Side-chain requirements of a nanobody against a nitrite reductase small subunit

The site on the Photobacterium nitrite reductase (NAD(P)H) small subunit posed a problem of mixed chemistry. It consisted mostly of loops, in which hydrophobic side chains lay among charged groups and exposed backbone. A binder had to cover the nonpolar surface without depriving the polar groups of hydrogen-bond partners.

Target sequence: MSQLTIEPELLKSDRRWVKICHKDELVPNLGVTALINQQQVALYYLPNHEQTAYAIDNWDPIAKAYVMSRGIIGDQDGVLCIASPLLKQHFALATGQCIENPMFALRVWDTCWHNDELWINIEH

Starting nanobody (VHH) sequence: QLQLVESGGGLVQAGGSLRLSCTASGSVLNMGWFRQGPGKEREFVAYIWFSSGNTYYADSVKGRFTISRDNAKNTLYLQMNSLKSEDTAVYYCAARESKSSPELVWGKGTRVTVSS

Predicted structure:
Amino acid sequence: MSQLTIEPELLKSDRRWVKICHKDELVPNLGVTALINQQQVALYYLPNHEQTAYAIDNWDPIAKAYVMSRGIIGDQDGVLCIASPLLKQHFALATGQCIENPMFALRVWDTCWHNDELWINIEH
Amino acid sequence: QLQLVESGGGLVQAGGSLRLSCTASGSVLNMGWFRQGPGKEREFVAYIWFSSGNTYYADSVKGRFTISRDNAKNTLYLQMNSLKSEDTAVYYCAARESKSSPELVWGKGTRVTVSS
Repeated sequence: MSQLTIEPELLKSDRRWVKICHKDELVPNLGVTALINQQQVALYYLPNHEQTAYAIDNWDPIAKAYVMSRGIIGDQDGVLCIASPLLKQHFALATGQCIENPMFALRVWDTCWHNDELWINIEH
Repeated sequence: QLQLVESGGGLVQAGGSLRLSCTASGSVLNMGWFRQGPGKEREFVAYIWFSSGNTYYADSVKGRFTISRDNAKNTLYLQMNSLKSEDTAVYYCAARESKSSPELVWGKGTRVTVSS
């Protein structure tokens, strides 16, 4: 049995991983909203993709609403993206970058899996 | 902390050319050019994705402007050809540092004036 033991004095530098949930709490190909460190985060579980988990800001900065967990998964010229349900703007899932308007982006958190549990890096 | 320094602006006759440069002080995900004309809102001009090298242009500049980069010099270029009076603006370099930082970092801008 392997456990992560977090040493307090080394965790302040560049890495702070927080356990979010087991994969069974996520719905394949649909968004789930989580409140993490006072921020609404949209979580996407995409089991048929090379990267299977994404964490993006739930705030749509163009529509000015907390809706990104209700977005539609798509592909724009080979870039995996999420379409906002309100204005159809597409944000690249890997980077958060709005494809149609480079002025806007979503914050994206790094994700990883450990023992079928989703972790995100909340560094900053 | 990331700093962007633009250069290359100036006065040019309609139909002429200018080349703008922007040097970044550190690593970026992507960079682009925006502009703000007299009495207008800041608008998108051209953008490049560093990971893929893909480029994107506003319709008003397609075929006339070319965005490019020099990775060795950490420098972004905008080649502006066939300039029109409507291209008169302050041109801003903008960059995104990382995927955890959705906000653009902006340069101070460089003025381009196109005379008839």

All structures and outcomes here came from computational prediction, and none was measured. Residues are numbered sequentially along each chain, without an antibody numbering scheme. Each mutant of the binder was compared with the incumbent, the best design up to that point.

The first mutant, R96T, replaced binder Arg96, which hydrogen-bonded to target Gln97 and the backbone of target Thr95 and Leu106 while resting against target Ala105. The call was that predicted binding fell sharply. No reliable bound arrangement emerged, probably because threonine was too short to reach those partners.

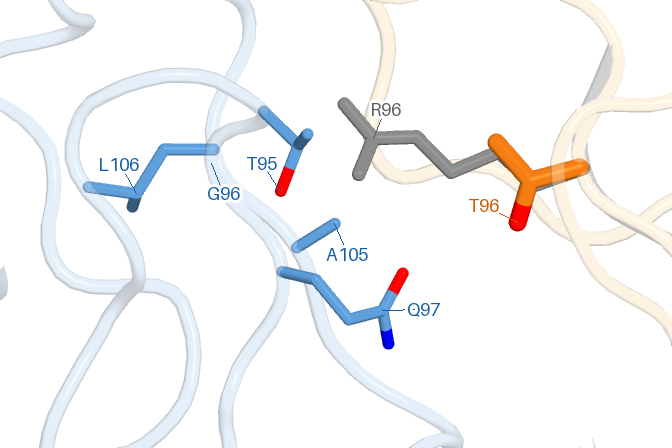
R96T is overlaid on the incumbent's pose near target Thr95, Gln97 and Leu106, with the old side chain gray, the new one orange and target residues blue. Each close-up shows one of several predicted models, with close polar atoms joined by dashes; the discussion ignores those that don't recur across predictions.

R96Y put an aromatic ring in place of the same arginine and its hydrogen bonds. Predicted affinity for this mutant dropped steeply, and the complex could not be modelled with confidence. Bulk alone was apparently insufficient, since tyrosine's single hydroxyl cannot match the several donors of a guanidinium group.

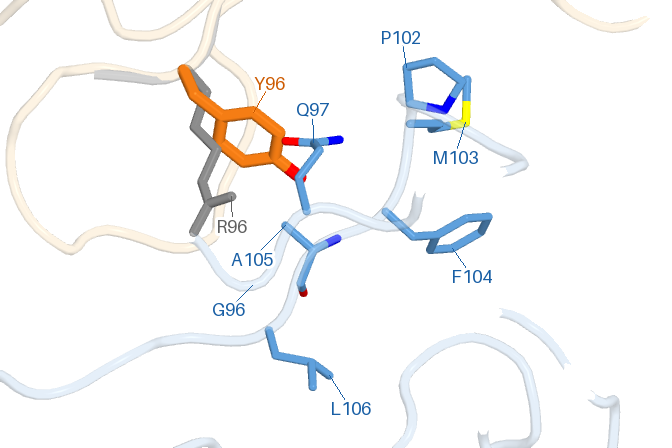
R96Y is overlaid on the incumbent's pose beside target Gln97, Met103, Ala105 and Leu106.

L104D altered binder Leu104, which lay against target Met103. The edit was a large loss for predicted binding and left the nanobody's placement uncertain. A carboxylate would be costly to strip of water beside a nonpolar methionine, which may explain the result.

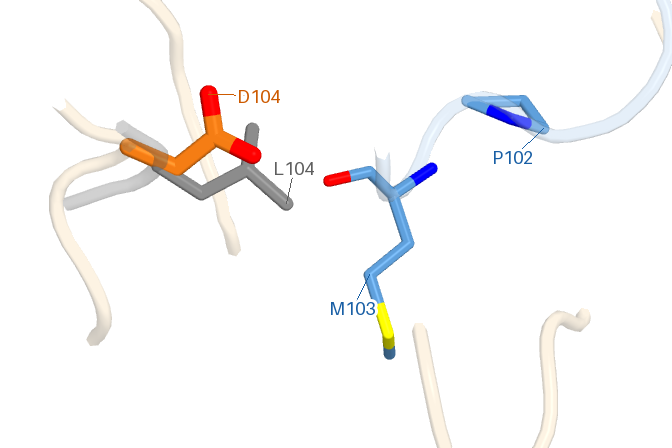
L104D is superimposed on the incumbent's pose next to target Pro102 and Met103.

Y47Q exchanged binder Tyr47, which leaned on target Pro102, for glutamine. Computed binding was far down, with no dependable pose. Aromatic faces pair well with proline rings, and a flexible amide was probably a poor substitute.

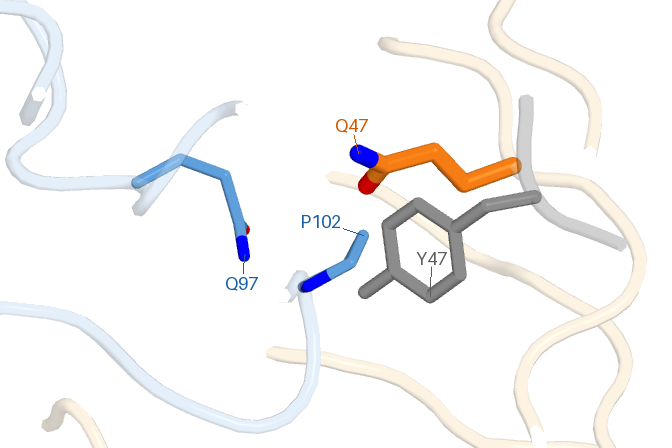
Y47Q is shown with target Gln97 and Pro102.

W49F reduced the ring system of binder Trp49, which contacted target Thr95 and Gln97. Predicted affinity went up, and this mutant became the incumbent. Phe49 kept the Gln97 contact, while binder Tyr56 came to lie against target Glu100 and Pro102 and hydrogen-bonded to the Glu100 backbone. The smaller ring may have let neighboring residues settle closer.

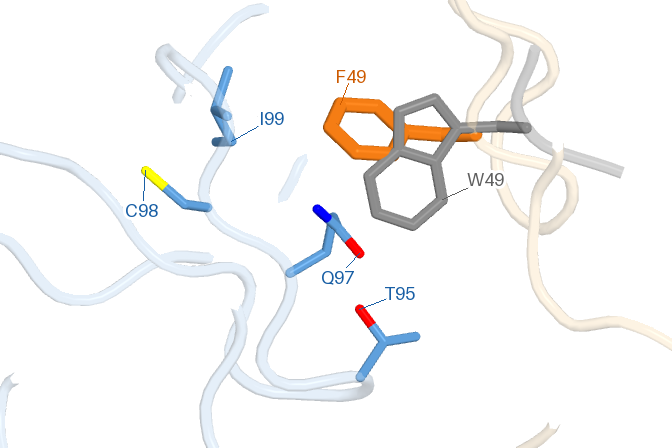
W49F is shown among target Thr95, Gln97, Cys98 and Ile99.

On that background, S51E changed binder Ser51, which had no consistent contact with the target. It was a large gain for modelled binding, and W49F+S51E was carried forward. Glu51 reached target Val79 and Thr95 and hydrogen-bonded to the threonine. Binder Phe49 added contacts with target Val79 and Ala92, and binder Asn54 hydrogen-bonded to target Asp77, although the recent Tyr56 contacts disappeared. Glutamate probably suited this spot because its methylenes could cover nonpolar surface while its tip accepted a hydrogen bond.

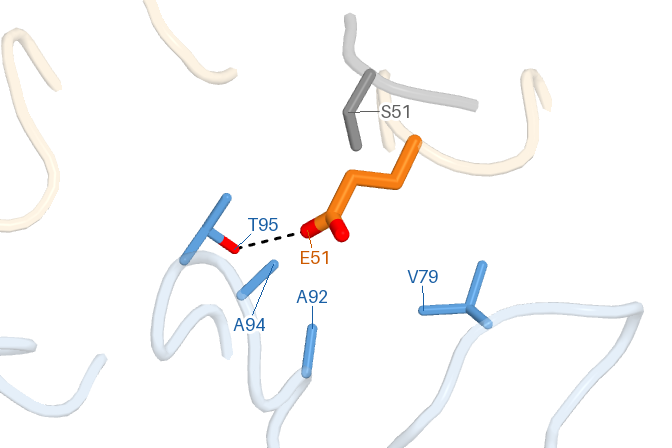
S51E is shown with target Val79, Ala92, Ala94 and Thr95.

R96N placed a short amide at binder Arg96, which still bonded to the backbone of target Thr95 and Leu106 and touched target Ala105. The prediction put binding far lower and gave no trustworthy complex. Asparagine can donate hydrogen bonds, but it presumably lacked the necessary reach or charge.

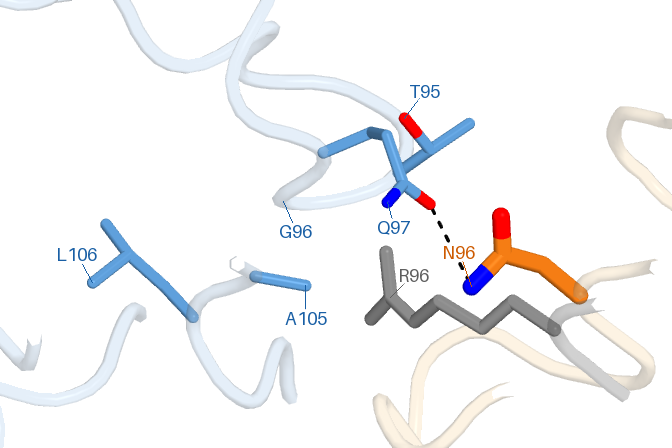
R96N is shown near target Thr95, Gln97, Ala105 and Leu106.

L104V shortened binder Leu104, the partner of target Met103, while keeping it nonpolar. Predicted affinity went down. Valine still touched the methionine, but binder Glu51 lost its hydrogen bond to target Thr95. Together with L104D, this suggested that both length and hydrophobicity mattered, although the contacts did not explain the distant change.

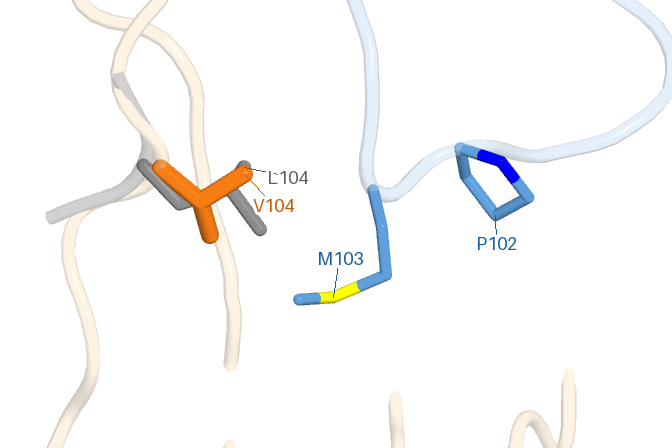
L104V is shown beside target Pro102 and Met103.

S100P replaced binder Ser100, which only grazed target Arg107 and Val108. The edit was a heavy loss for computed binding, and no convincing pose was found. Because serine contributed so little contact, the likelier cause was proline's constraint on the loop backbone.

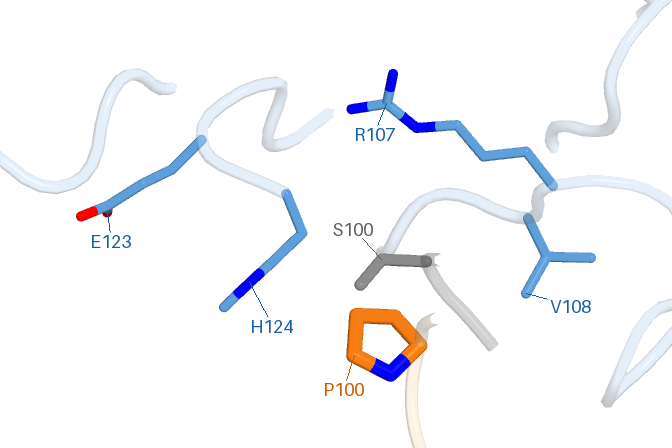
S100P is shown with target Arg107, Val108 and His124.

S52G removed the side chain of binder Ser52, which made marginal contact with target Asp77 and Val79. The call was for weaker predicted binding. Gly52 had no persistent partner, binder Phe49 and Glu51 both lost target Val79, and Phe49 also lost target Ala92. Glycine may have loosened the loop that positioned them.

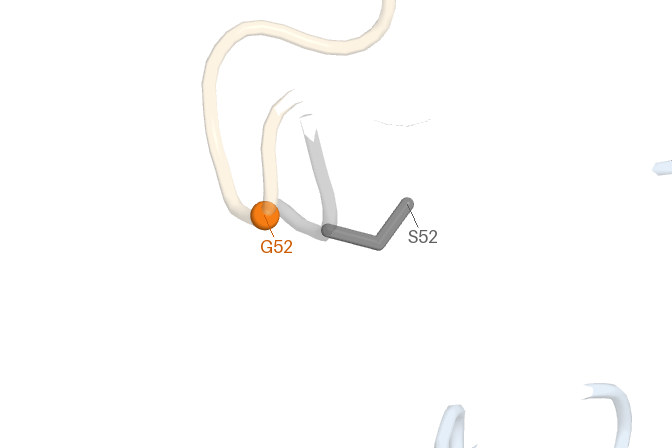
The S52G site is shown with the incumbent overlaid on the mutant's pose and no target residue near enough to draw.

Y47T altered binder Tyr47, which by then hydrogen-bonded to the backbone of target Cys98 as well as covering target Pro102. Predicted affinity fell greatly. Thr47 retained the proline contact but not the hydrogen bond. Binder Arg96 regained a bond to target Gln97, but the contacts of binder Phe49 and Glu51 with the target's Val79 and Ala92 patch were lost. As with glutamine, a smaller polar residue seemed unable to replace the tyrosine ring and its far-reaching hydroxyl.

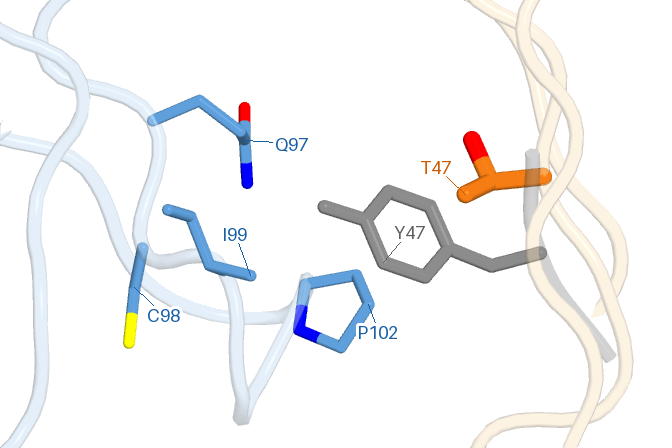
Y47T is shown among target Gln97, Cys98, Ile99 and Pro102.

R96T was then applied to W49F+S51E, replacing the arginine that bridged the backbone of target Thr95 and Leu106. It was again a large loss for predicted binding, with no reliable placement. The added contacts around binder Glu51 apparently could not compensate.

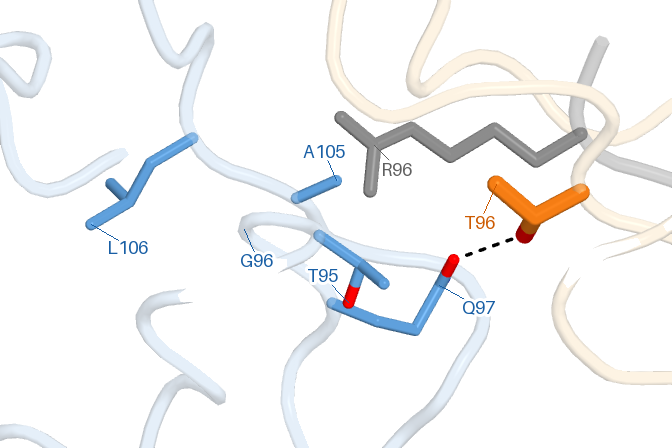
R96T is shown on this background with target Thr95, Gln97, Ala105 and Leu106.

S100W introduced an indole at binder Ser100, which lightly brushed target Arg107 and Val108. Modelled binding was about flat, and the incumbent stayed. Trp100 hydrogen-bonded through its backbone to target Arg107 and lay against target His124. The cost of accommodating so large a ring may have offset these additions.

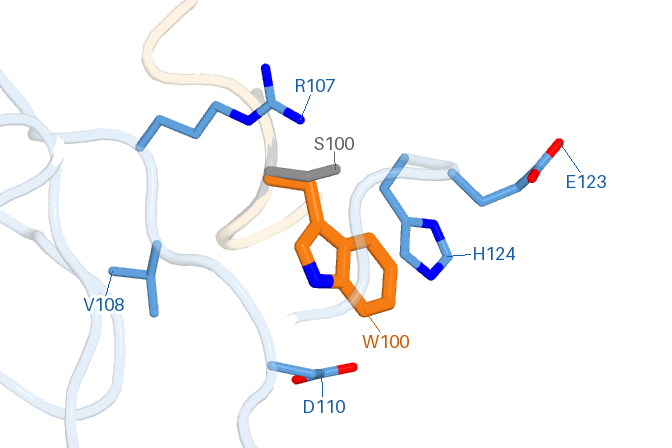
S100W is shown near target Arg107, Asp110 and His124.

F49W returned tryptophan to binder position 49, where phenylalanine touched target Val79, Ala92, Gln97 and Ile99. Predicted affinity declined. Trp49 kept only Gln97, binder Glu51 lost its contact with target Val79 and its bond to target Thr95, and binder Asn54 released target Asp77. Binder Arg96 did gain a bond to target Gln97. In agreement with W49F, the indole appeared too bulky to let the adjacent loop seat closely.

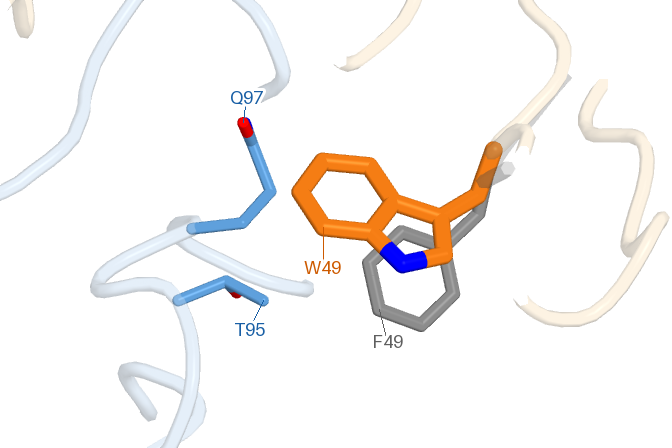
F49W is shown near target Thr95 and Gln97, with the incumbent overlaid on the mutant's pose.

S100F put a phenyl ring at binder Ser100, on the fringe of target Arg107 and Val108. It was a gain for predicted binding and was retained. Phe100 made a hydrogen bond from its backbone to target Arg107 and contacted target Asp110 and His124, while binder Arg96 recovered its bond to target Gln97. The single ring probably fitted this edge better than tryptophan, without the backbone restriction of proline.

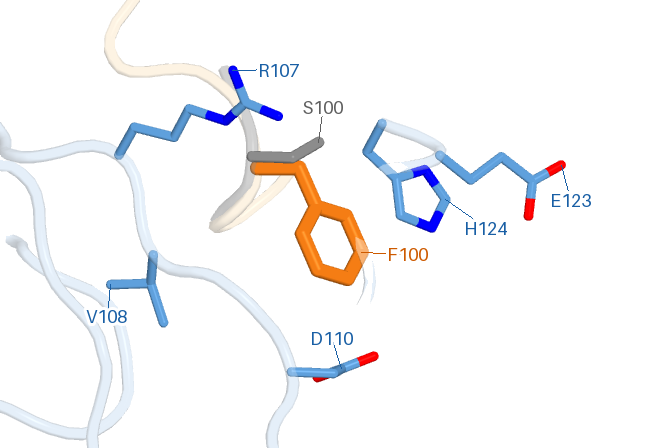
S100F is shown near target Arg107, Asp110 and His124.

K99P replaced binder Lys99, which lay along target Thr95 and Val108, shared a backbone-to-backbone hydrogen bond with Val108 and formed a salt bridge with target Asp110. The call was a steep fall in computed binding, and no credible complex emerged. Proline has neither a positive charge nor a backbone NH, so it may have disrupted the salt bridge and the backbone pairing together.

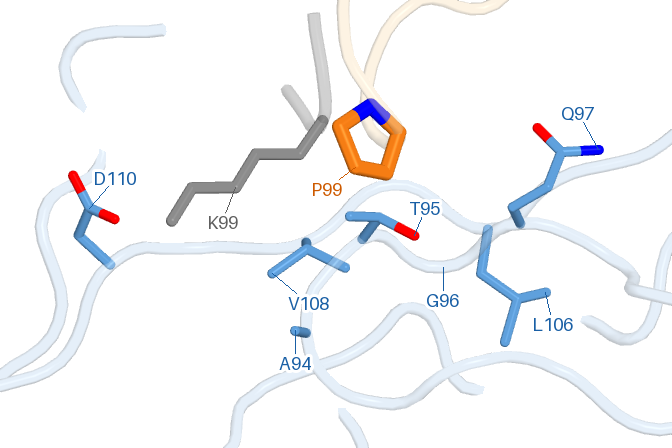
K99P is overlaid on the incumbent's pose near target Thr95, Val108 and Asp110.

The best design overall was W49F+S51E+S100F, which had a confidently modelled interface and was predicted to bind far better than the start.

Its sequence: QLQLVESGGGLVQAGGSLRLSCTASGSVLNMGWFRQGPGKEREFVAYIFFESGNTYYADSVKGRFTISRDNAKNTLYLQMNSLKSEDTAVYYCAARESKFSPELVWGKGTRVTVSS

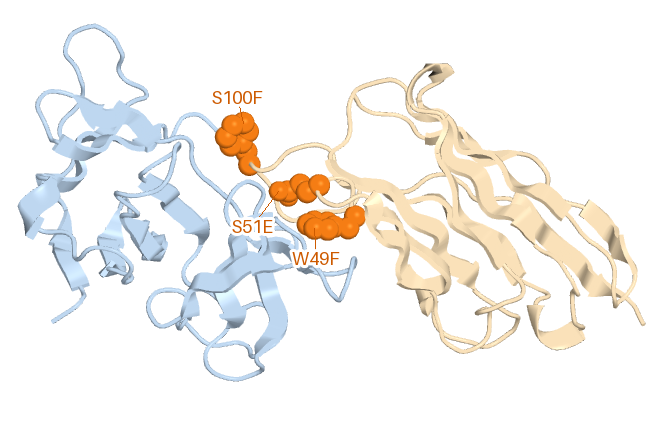
The whole final complex is shown with the target pale blue, the binder pale orange and the side chains changed by W49F+S51E+S100F as orange spheres.

The predictions favored a binder that met the target's polar groups with long side chains. Binder Arg96 engaged target Gln97 and the backbone of Thr95 and Leu106, binder Lys99 paired with target Asp110, and binder Glu51 bonded to target Thr95. Around these, they favored rings and nonpolar groups of matched size in the binder: Tyr47 over target Pro102, Phe49 among target Val79, Ala92 and Ile99, Phe100 beside target His124, and Leu104 on target Met103. Binder Phe34, Phe44 and Trp106 also covered the target's Pro102 and Met103 patch, but were not varied.

The predictions disfavored every tested replacement of binder Arg96 or Tyr47, a shorter or charged residue at 104, and tryptophan at 49. They also argued against edits likely to change the shape or flexibility of the binder's loops, namely glycine at 52 and proline at 99 or 100.